The target was a bacterial RNA-directed DNA polymerase, or reverse transcriptase, an enzyme that copies RNA into DNA. The sequence used may represent a single domain of it.

Target sequence: MTKLGLTLNEAKTSLKATRTERFDFLGYTFGPHRYRKEGHWYLGASPSKKSVQLMKAKIGDLLVSGNKEPWPEVRDRLNRLLRGWSGYFGYGSRLPAYRAVDNHVYDRVRAFLCKRHKVQGHGTYRFSDEKVFGELGVLRLRRVHIGPPPWASR

The site was a largely aromatic and aliphatic surface, formed by strands and bordered by loops and helices. A 70-residue minibinder lay against it with two helices.

Starting binder sequence: SAEEIIAKIKKVEARMFKIMALYRRRKELLEASESSKDKARIRREMARLSRRFERAMKLMHAYLGELERQ

A model of the two together, with the target as the first chain:
């Protein structure tokens, strides 16, 4: 019974360790970050490597060549996945993870559509970055979520 | 003042670590449990702890924003 209870000493030990280390919790990687102005340290958060890899896998599973759904349905499913993921990871130092996901989305959408439409080569002219994230309606995480945090607007 | 905001940030950090410790303990209990009733109870406790942790993260980011304006 007593061995299963959490102690204040365990909490204090965790506080000390995280001043010098990075660790994962609930899909985030936490570690020491510095305030830009003050130089003090605080506990920073970013999407973990595993969370990014899992998201990339989900995107790939959706965009398999066997998926025969019309593009508007594929786009809508993809965007729901992207909104859900970025909504959860809307805090902390998220931009590098968002760029990694955006790059993967572009690569997978281009490959998916090239296969579907029998386009030769890499298809970068037919399915450019601007077309995928514009005309084709795919959500670009790094542009939608780069603005000031909602709590910072006032 | 900046010092007051930094103090609040440190309090939120301490709370976040306490929640993490409680969550990890519950996860260990969940993995050791063989009762579906106990598992369901522990999962509900972990869900409450996760929501508390997310609220603490939002508060932390709010204070960081305030500090940037000092």
């Amino acid at each position: 019974m007593t061995k299963l209870g959490l102690t204040l000493n365990e909490a204090k030990t965790s506080l000390k360790a995280t001043r010098t280390e990075r660790f994962d919790f609930l899909g985030y990687t936490f570690g020491p970050h510095r305030y830009r102005k003050e130089g003090h340290w605080y506990l920073g958060a970013s999407p973990s490597k595993k969370s990014v890899q899992l998201m990339k896998a989900k995107i790939g599973d959706l965009l398999v060549s066997g998926n025969k759904e019309p593009w508007p349905e594929v786009r809508d499913r993809l965007n729901r996945l992207l909104r859900g993921w970025s909504g959860y990871f809307g805090y902390g130092s998220r931009l590098p993870a968002y760029r990694a996901v955006d790059n993967h989305v572009y690569d997978r959408v281009r490959a998916f559509l090239c296969k579907r439409h029998k386009v030769q080569g890499h298809g970068t002219y037919r399915f450019s970055d601007e077309k995928v994230f514009g005309e084709l309606g795919v959500l670009r995480l790094r542009r939608v979520h780069i603005g000031p945090p909602p709590w910072a607007s006032r | 003042s900046a010092e007051e905001i930094i103090a609040k940030i440190k309090k939120v950090e301490a709370r976040m670590f306490k929640i993490m410790a409680l969550y990890r303990r519950r996860k260990e209990l969940l993995e050791a449990s063989e009762s579906s009733k106990d598992k369901a109870r522990i999962r509900r406790e972990m869900a409450r702890l996760s929501r508390r942790f997310e609220r603490a993260m939002k508060l932390m980011h709010a204070y960081l924003g305030e500090l940037e304006r000092q």

The structures here were computed rather than measured, and every statement about binding was a prediction drawn from a modeled interface.

At the start, binder helix 1 ran past target H40, L43, F23 and F25, while helix 2 covered target Y28, F30, Y91 and Y42. Each mutant carried one change and was compared with the parent, meaning the best design up to that point.

H61->I, in helix 2, underperformed the parent in silico by a wide margin. The histidine had rested against target Y91, G92 and W151 and hydrogen-bonded to the G92 backbone. An isoleucine side chain cannot form that bond, which may explain the loss, but the mutant could not be placed reliably enough to read its contacts.

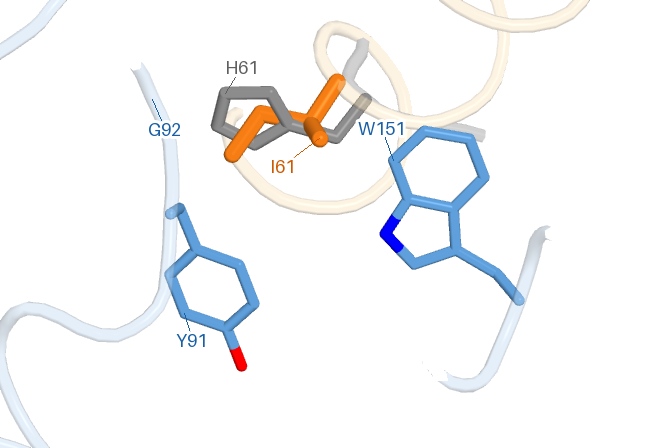
H61->I laid onto the parent's pose near target Y91, G92 and W151, with the old side chain gray, the new one orange and target residues blue. In every panel, a dashed line is a polar contact in that particular model; the text follows the consensus of the predictions, so the two can differ.

E54->F, also in helix 2, outperformed the parent in silico. The glutamate had only grazed target Y88, whereas the phenylalanine settled against L26, Y28 and Y88. Binder R24 also gained a hydrogen bond to the backbone of target D24. A nonpolar ring probably suited this leucine and tyrosine patch better than a charged group did, and the mutant became the parent.

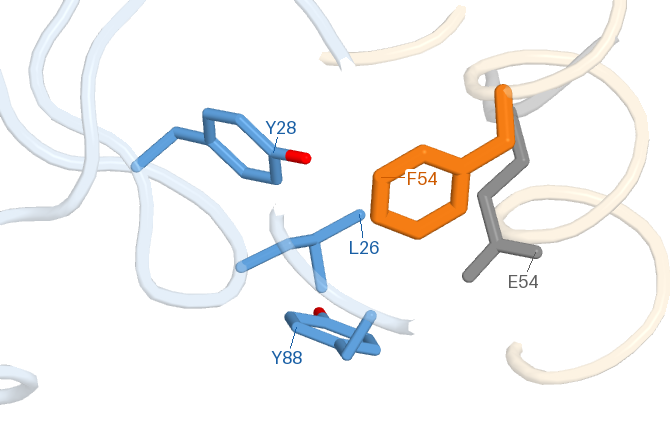
E54->F beside target L26, Y28 and Y88.

With F17->Y in helix 1, predicted performance was about level with the parent. Phenylalanine had contacted target L15, T18, F23 and L43, and tyrosine retained only F23 and L43. Keeping a ring against those hydrophobic strand residues appeared to be enough. The change was not carried forward.

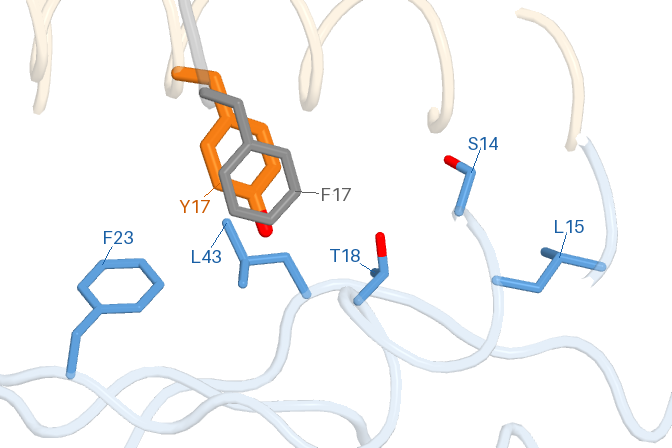
F17->Y with target S14, L15, T18, F23 and L43.

The helix 2 change F53->I made little difference in silico. The ring had lain against target F25, L26 and F30, while isoleucine scarcely reached F25 and L26. Binder K58 lost target Y91 and binder R24 lost its hydrogen bond, but binder M20 and R24 picked up target F30 and F25, respectively. These neighbors may have compensated for the smaller side chain. The parent kept F53.

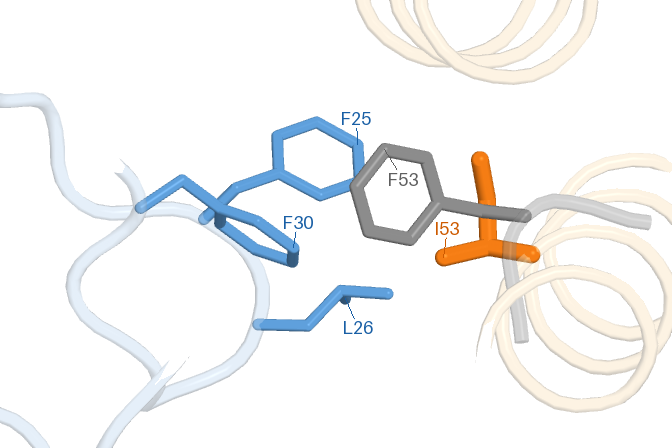
F53->I facing target F25, L26 and F30.

K10->R, in helix 1, roughly matched the parent in silico and was set aside. Both side chains hydrogen-bonded to the backbone of target W41, although arginine also brought its positive charge close to target R19. Binder L64 and E68 gained contacts with target W151 and P150, respectively, without evident benefit.

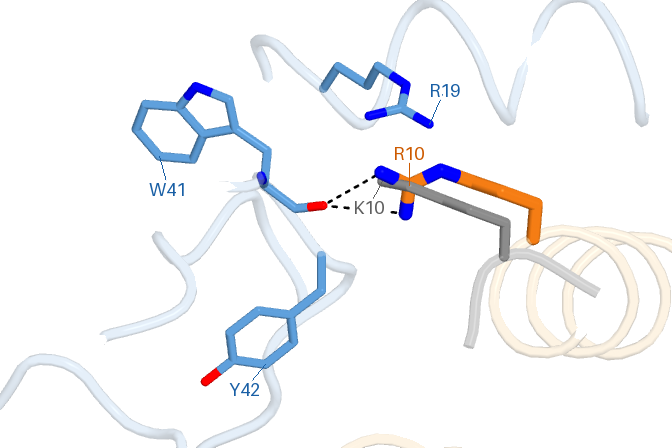
K10->R near target R19, W41 and Y42.

L64->I, toward the end of helix 2, left the prediction essentially unchanged. Leucine and isoleucine both leaned on target Y42, so the position seemed indifferent to where a side chain of this size branched. Leucine stayed.

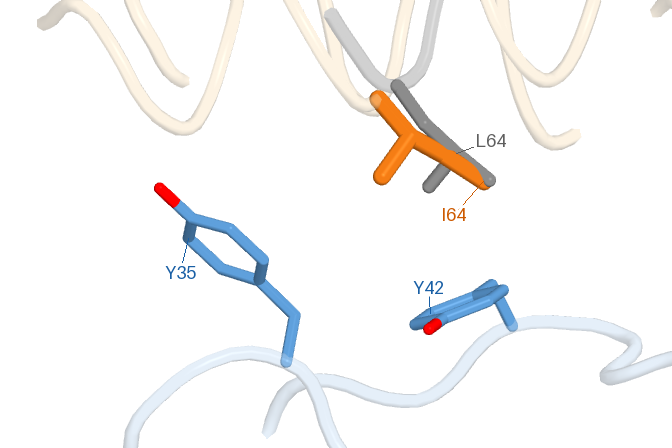
L64->I alongside target Y35 and Y42.

M57->L, in the middle of the helix 2 contact face, performed on a par with the parent in silico. Methionine had spanned target Y28, F30 and Y91, while the shorter leucine met only Y91. The narrower reach carried no clear penalty, perhaps because the position remained aliphatic. The parent retained M57.

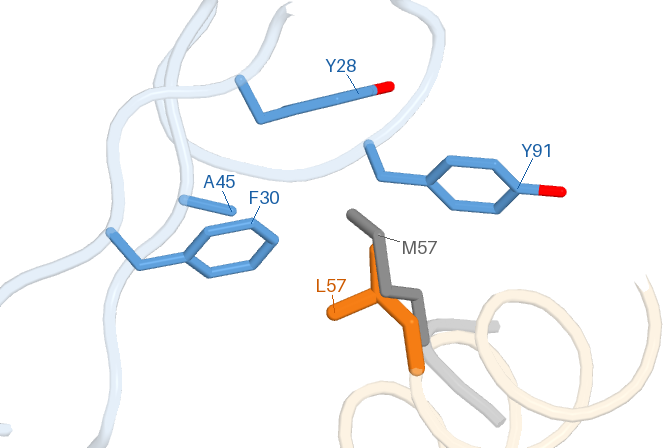
M57->L among target Y28, F30, A45 and Y91.

At the start of helix 1, A2->K was about neutral in silico. Alanine had made no consistent contact with the target, and lysine ended up near target R36, another positive charge. Any repulsion was probably weak at this edge of the interface. The change was not kept.

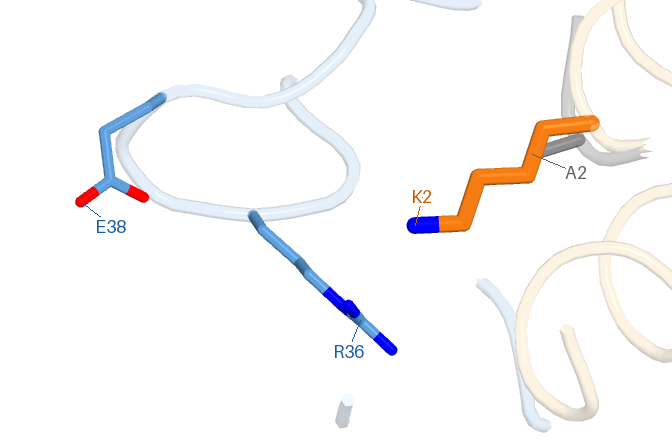
A2->K near target R36 and E38.

The M57->P mutant severely underperformed the parent in silico. Proline touched target Y91 and W151 but gave up the methionine's contacts with Y28 and F30, and neighboring binder K58 lost target Y91. Since leucine had shed Y28 and F30 without harm, the likelier cause was the backbone: proline lacks the amide hydrogen needed within a helix and may have distorted helix 2.

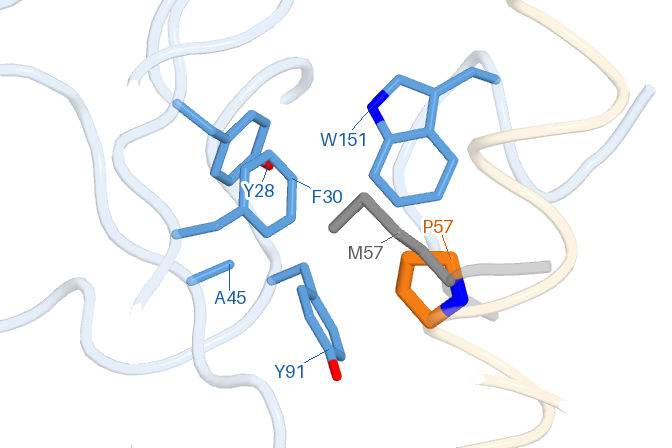
M57->P with target Y28, F30, A45, Y91 and W151.

F53->Y greatly underperformed in silico. The parent's phenylalanine had sat against target F25, L26 and F30, but the mutant gave no dependable binding geometry. Given that the smaller isoleucine had been tolerated, the added hydroxyl may have been too bulky or too polar for this hydrophobic spot.

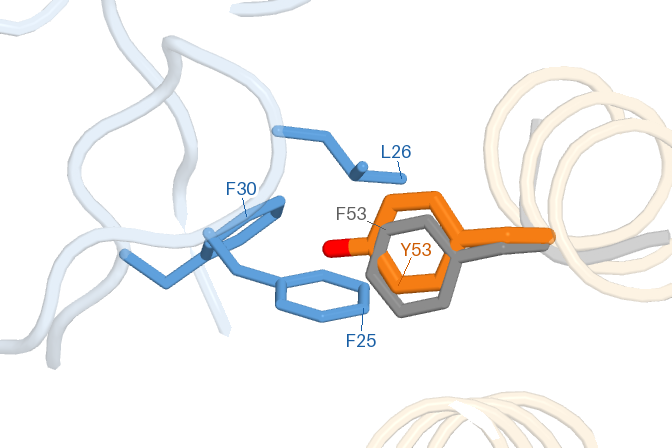
F53->Y superimposed on the parent's pose, with target F25, L26 and F30.

For A14->L in helix 1, the computed result was much the same as the parent's. Alanine had no persistent partner, whereas leucine reached target L8, A11 and K12. Meanwhile binder E13 lost its packing against target Y42, and binder R24 its hydrogen bond to target D24. Gains and losses may have canceled, and alanine remained.

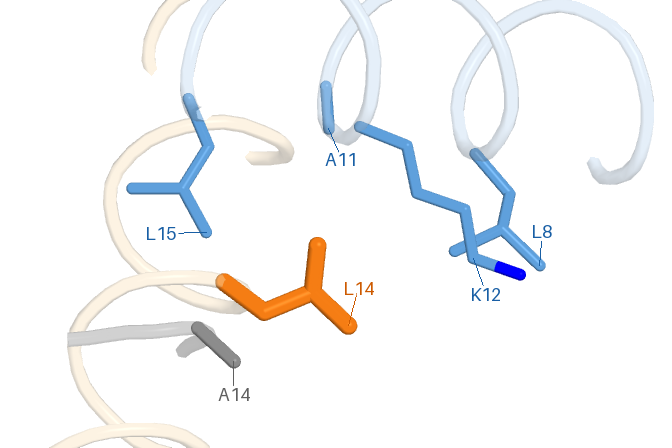
A14->L next to target L8, A11, K12 and L15.

F54->A underperformed the parent in silico. Removing the ring erased its contacts with target L26, Y28 and Y88, and alanine made no lasting ones of its own. Binder K58 also lost target Y91. This suggested that the earlier benefit of F54 had depended on the ring filling the patch, beyond simply removing a negative charge.

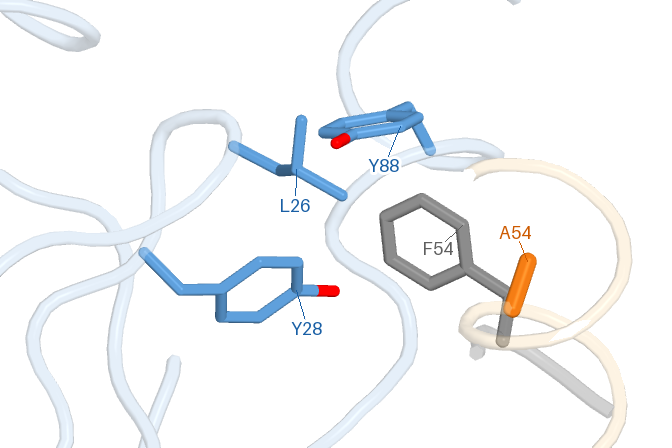
F54->A opposite target L26, Y28 and Y88.

With M57->F, the binder underperformed its parent in silico. The ring kept target F30 and Y91 and exchanged Y28 for A45, while binder F54, about a helical turn away, lost target Y88. A rigid, bulky residue at 57 may have crowded its neighbor in a way that methionine and leucine did not.

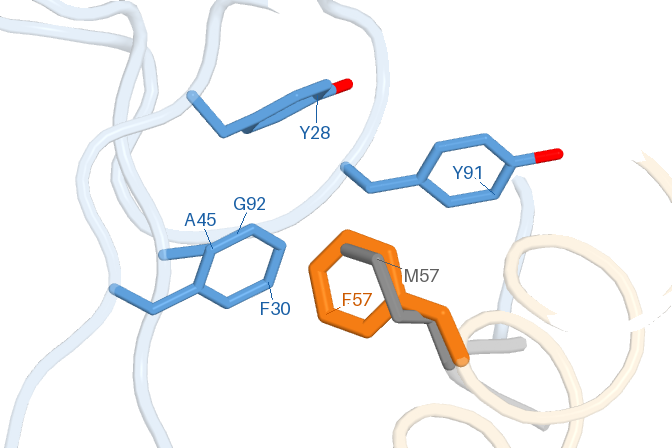
M57->F amid target Y28, F30, A45, Y91 and G92.

F17->Q underperformed heavily in silico. Glutamine held none of the ring's contacts with target L15, T18, F23 and L43, and the binder moved on the target. Binder I6 left target H40, and binder E13 lost both target Y42 and its hydrogen bond to the L43 backbone. Together with the tolerance for tyrosine, this pointed to the ring at 17 as an anchor for helix 1.

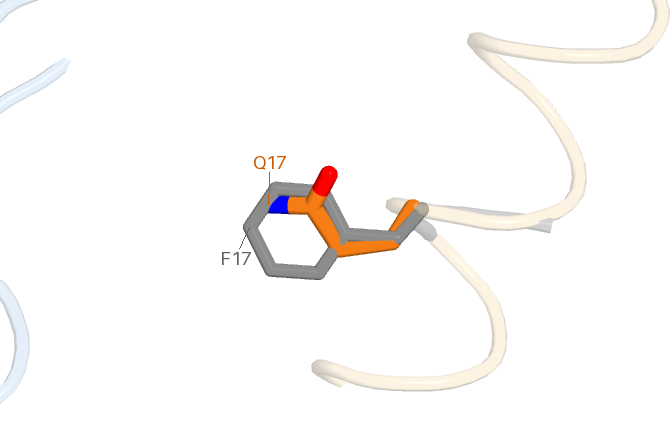
F17->Q with the parent laid onto the mutant's pose and no target residue near enough to draw.

M20->Q, in helix 1, also underperformed the parent by a large margin in silico. Both residues contacted target F23 and F25, and the only loss was the hydrogen bond from binder R24 to target D24, so the contacts did not account for the size of the drop. One plausible cost was burying a polar amide against phenylalanine rings.

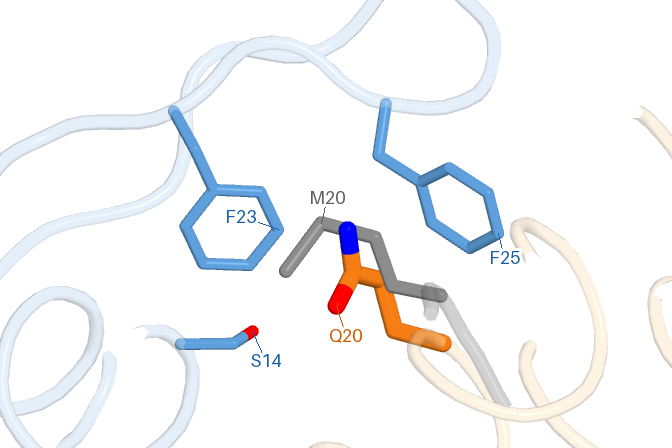
M20->Q beside target S14, F23 and F25.

The L64->F mutant underperformed in silico. Phenylalanine kept the leucine's contact with target Y42 and added Y35, so lost packing was not the explanation. As isoleucine had been accepted here, the space may have suited a medium aliphatic side chain better than a ring.

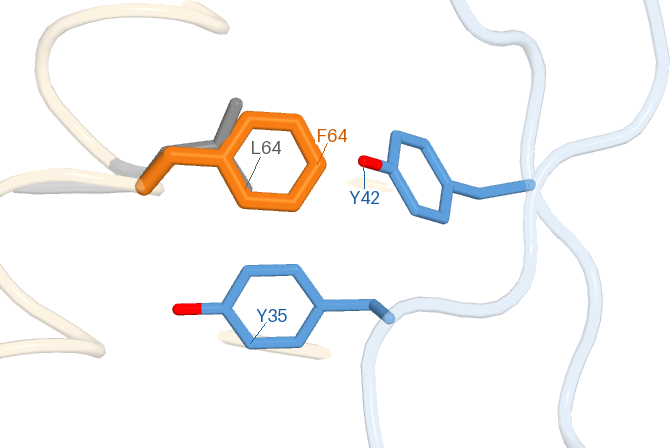
L64->F near target Y35 and Y42, with the parent overlaid on the mutant's pose.

E13->K, a charge reversal in helix 1, sharply underperformed the parent in silico. Glutamate had lain against target Y42 and L43 and hydrogen-bonded to the L43 backbone. Lysine instead formed a salt bridge with target E21 in a displaced pose, in which binder I6 lost target H40 and binder F17 lost target T18 and L43. The glutamate's hydrogen bond had probably helped hold the helix in register.

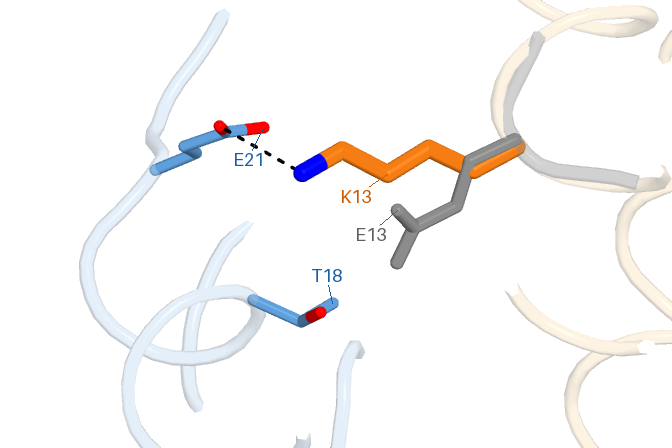
E13->K near target T18 and E21, with the parent laid onto the mutant's pose.

M60->H, in helix 2, outperformed the parent in silico. Methionine had only brushed target L43, and histidine made similarly light contact with Y42 and L43, while binder R24 gained packing against target F25. These small differences left the improvement largely unexplained. The mutant, carrying F54 and H60, became the parent.

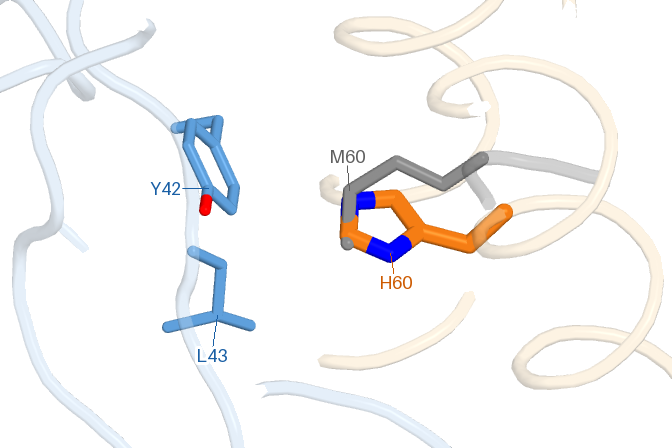
M60->H next to target Y42 and L43.

M57->L, now made alongside H60, outperformed the parent in silico and was kept. Leucine gave up the methionine's contact with target F30, but this time held Y28 as well as Y91. Binder H61 gained the hydrogen bond to the target G92 backbone seen in the starting design, while binder E68 lost a salt bridge to target R36. Because the same change had been neutral alongside M60, its value appeared to depend on position 60, perhaps through a small adjustment in how helix 2 sat.

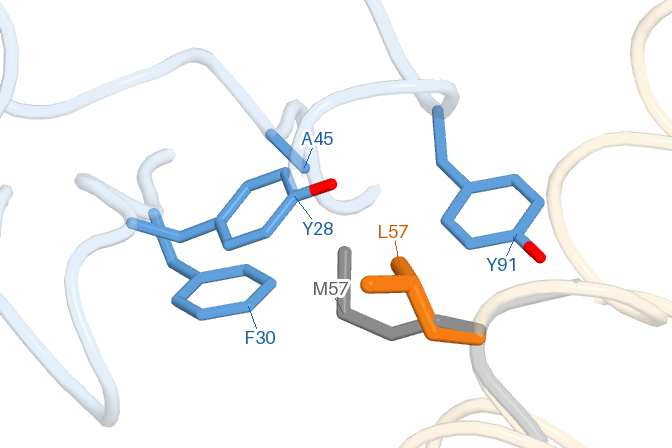
M57->L with target Y28, F30, A45 and Y91, the parent superimposed on the mutant's pose.

The best design overall combined E54->F, M60->H and M57->L. It far outperformed the starting binder in silico, and its interface was predicted with confidence.

Final binder sequence: SAEEIIAKIKKVEARMFKIMALYRRRKELLEASESSKDKARIRREMARLSRRFFRALKLHHAYLGELERQ

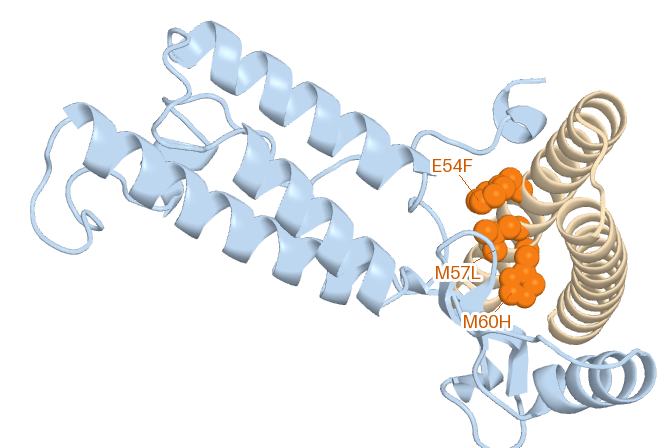
The whole final complex, with the target pale blue, the binder pale orange and the side chains that differ from the start as orange spheres.

On binder helix 1, the predictions favored glutamate at 13 to hydrogen-bond with the target L43 backbone, an aromatic ring at 17 against target F23 and L43, and nonpolar methionine at 20 over target F23 and F25. On helix 2, they favored phenylalanine at 54 for the target L26, Y28 and Y88 patch, and histidine at 61, within reach of the target G92 backbone. Histidine at 60 with leucine at 57 was the best pairing tried. Binder position 53 accepted phenylalanine or isoleucine, and 64 accepted leucine or isoleucine, while the changes tried at 2, 10 and 14 mattered little.

The predictions most strongly disfavored a charge reversal at binder position 13, glutamine at 17 or 20, tyrosine at 53, proline at 57 and isoleucine at 61. They also penalized alanine at 54 and phenylalanine at 57 or 64. Extra contacts alone were a poor guide: the modeled site preferred nonpolar side chains sized to each patch, on unbroken helices, with polar groups placed where they could meet the target's backbone.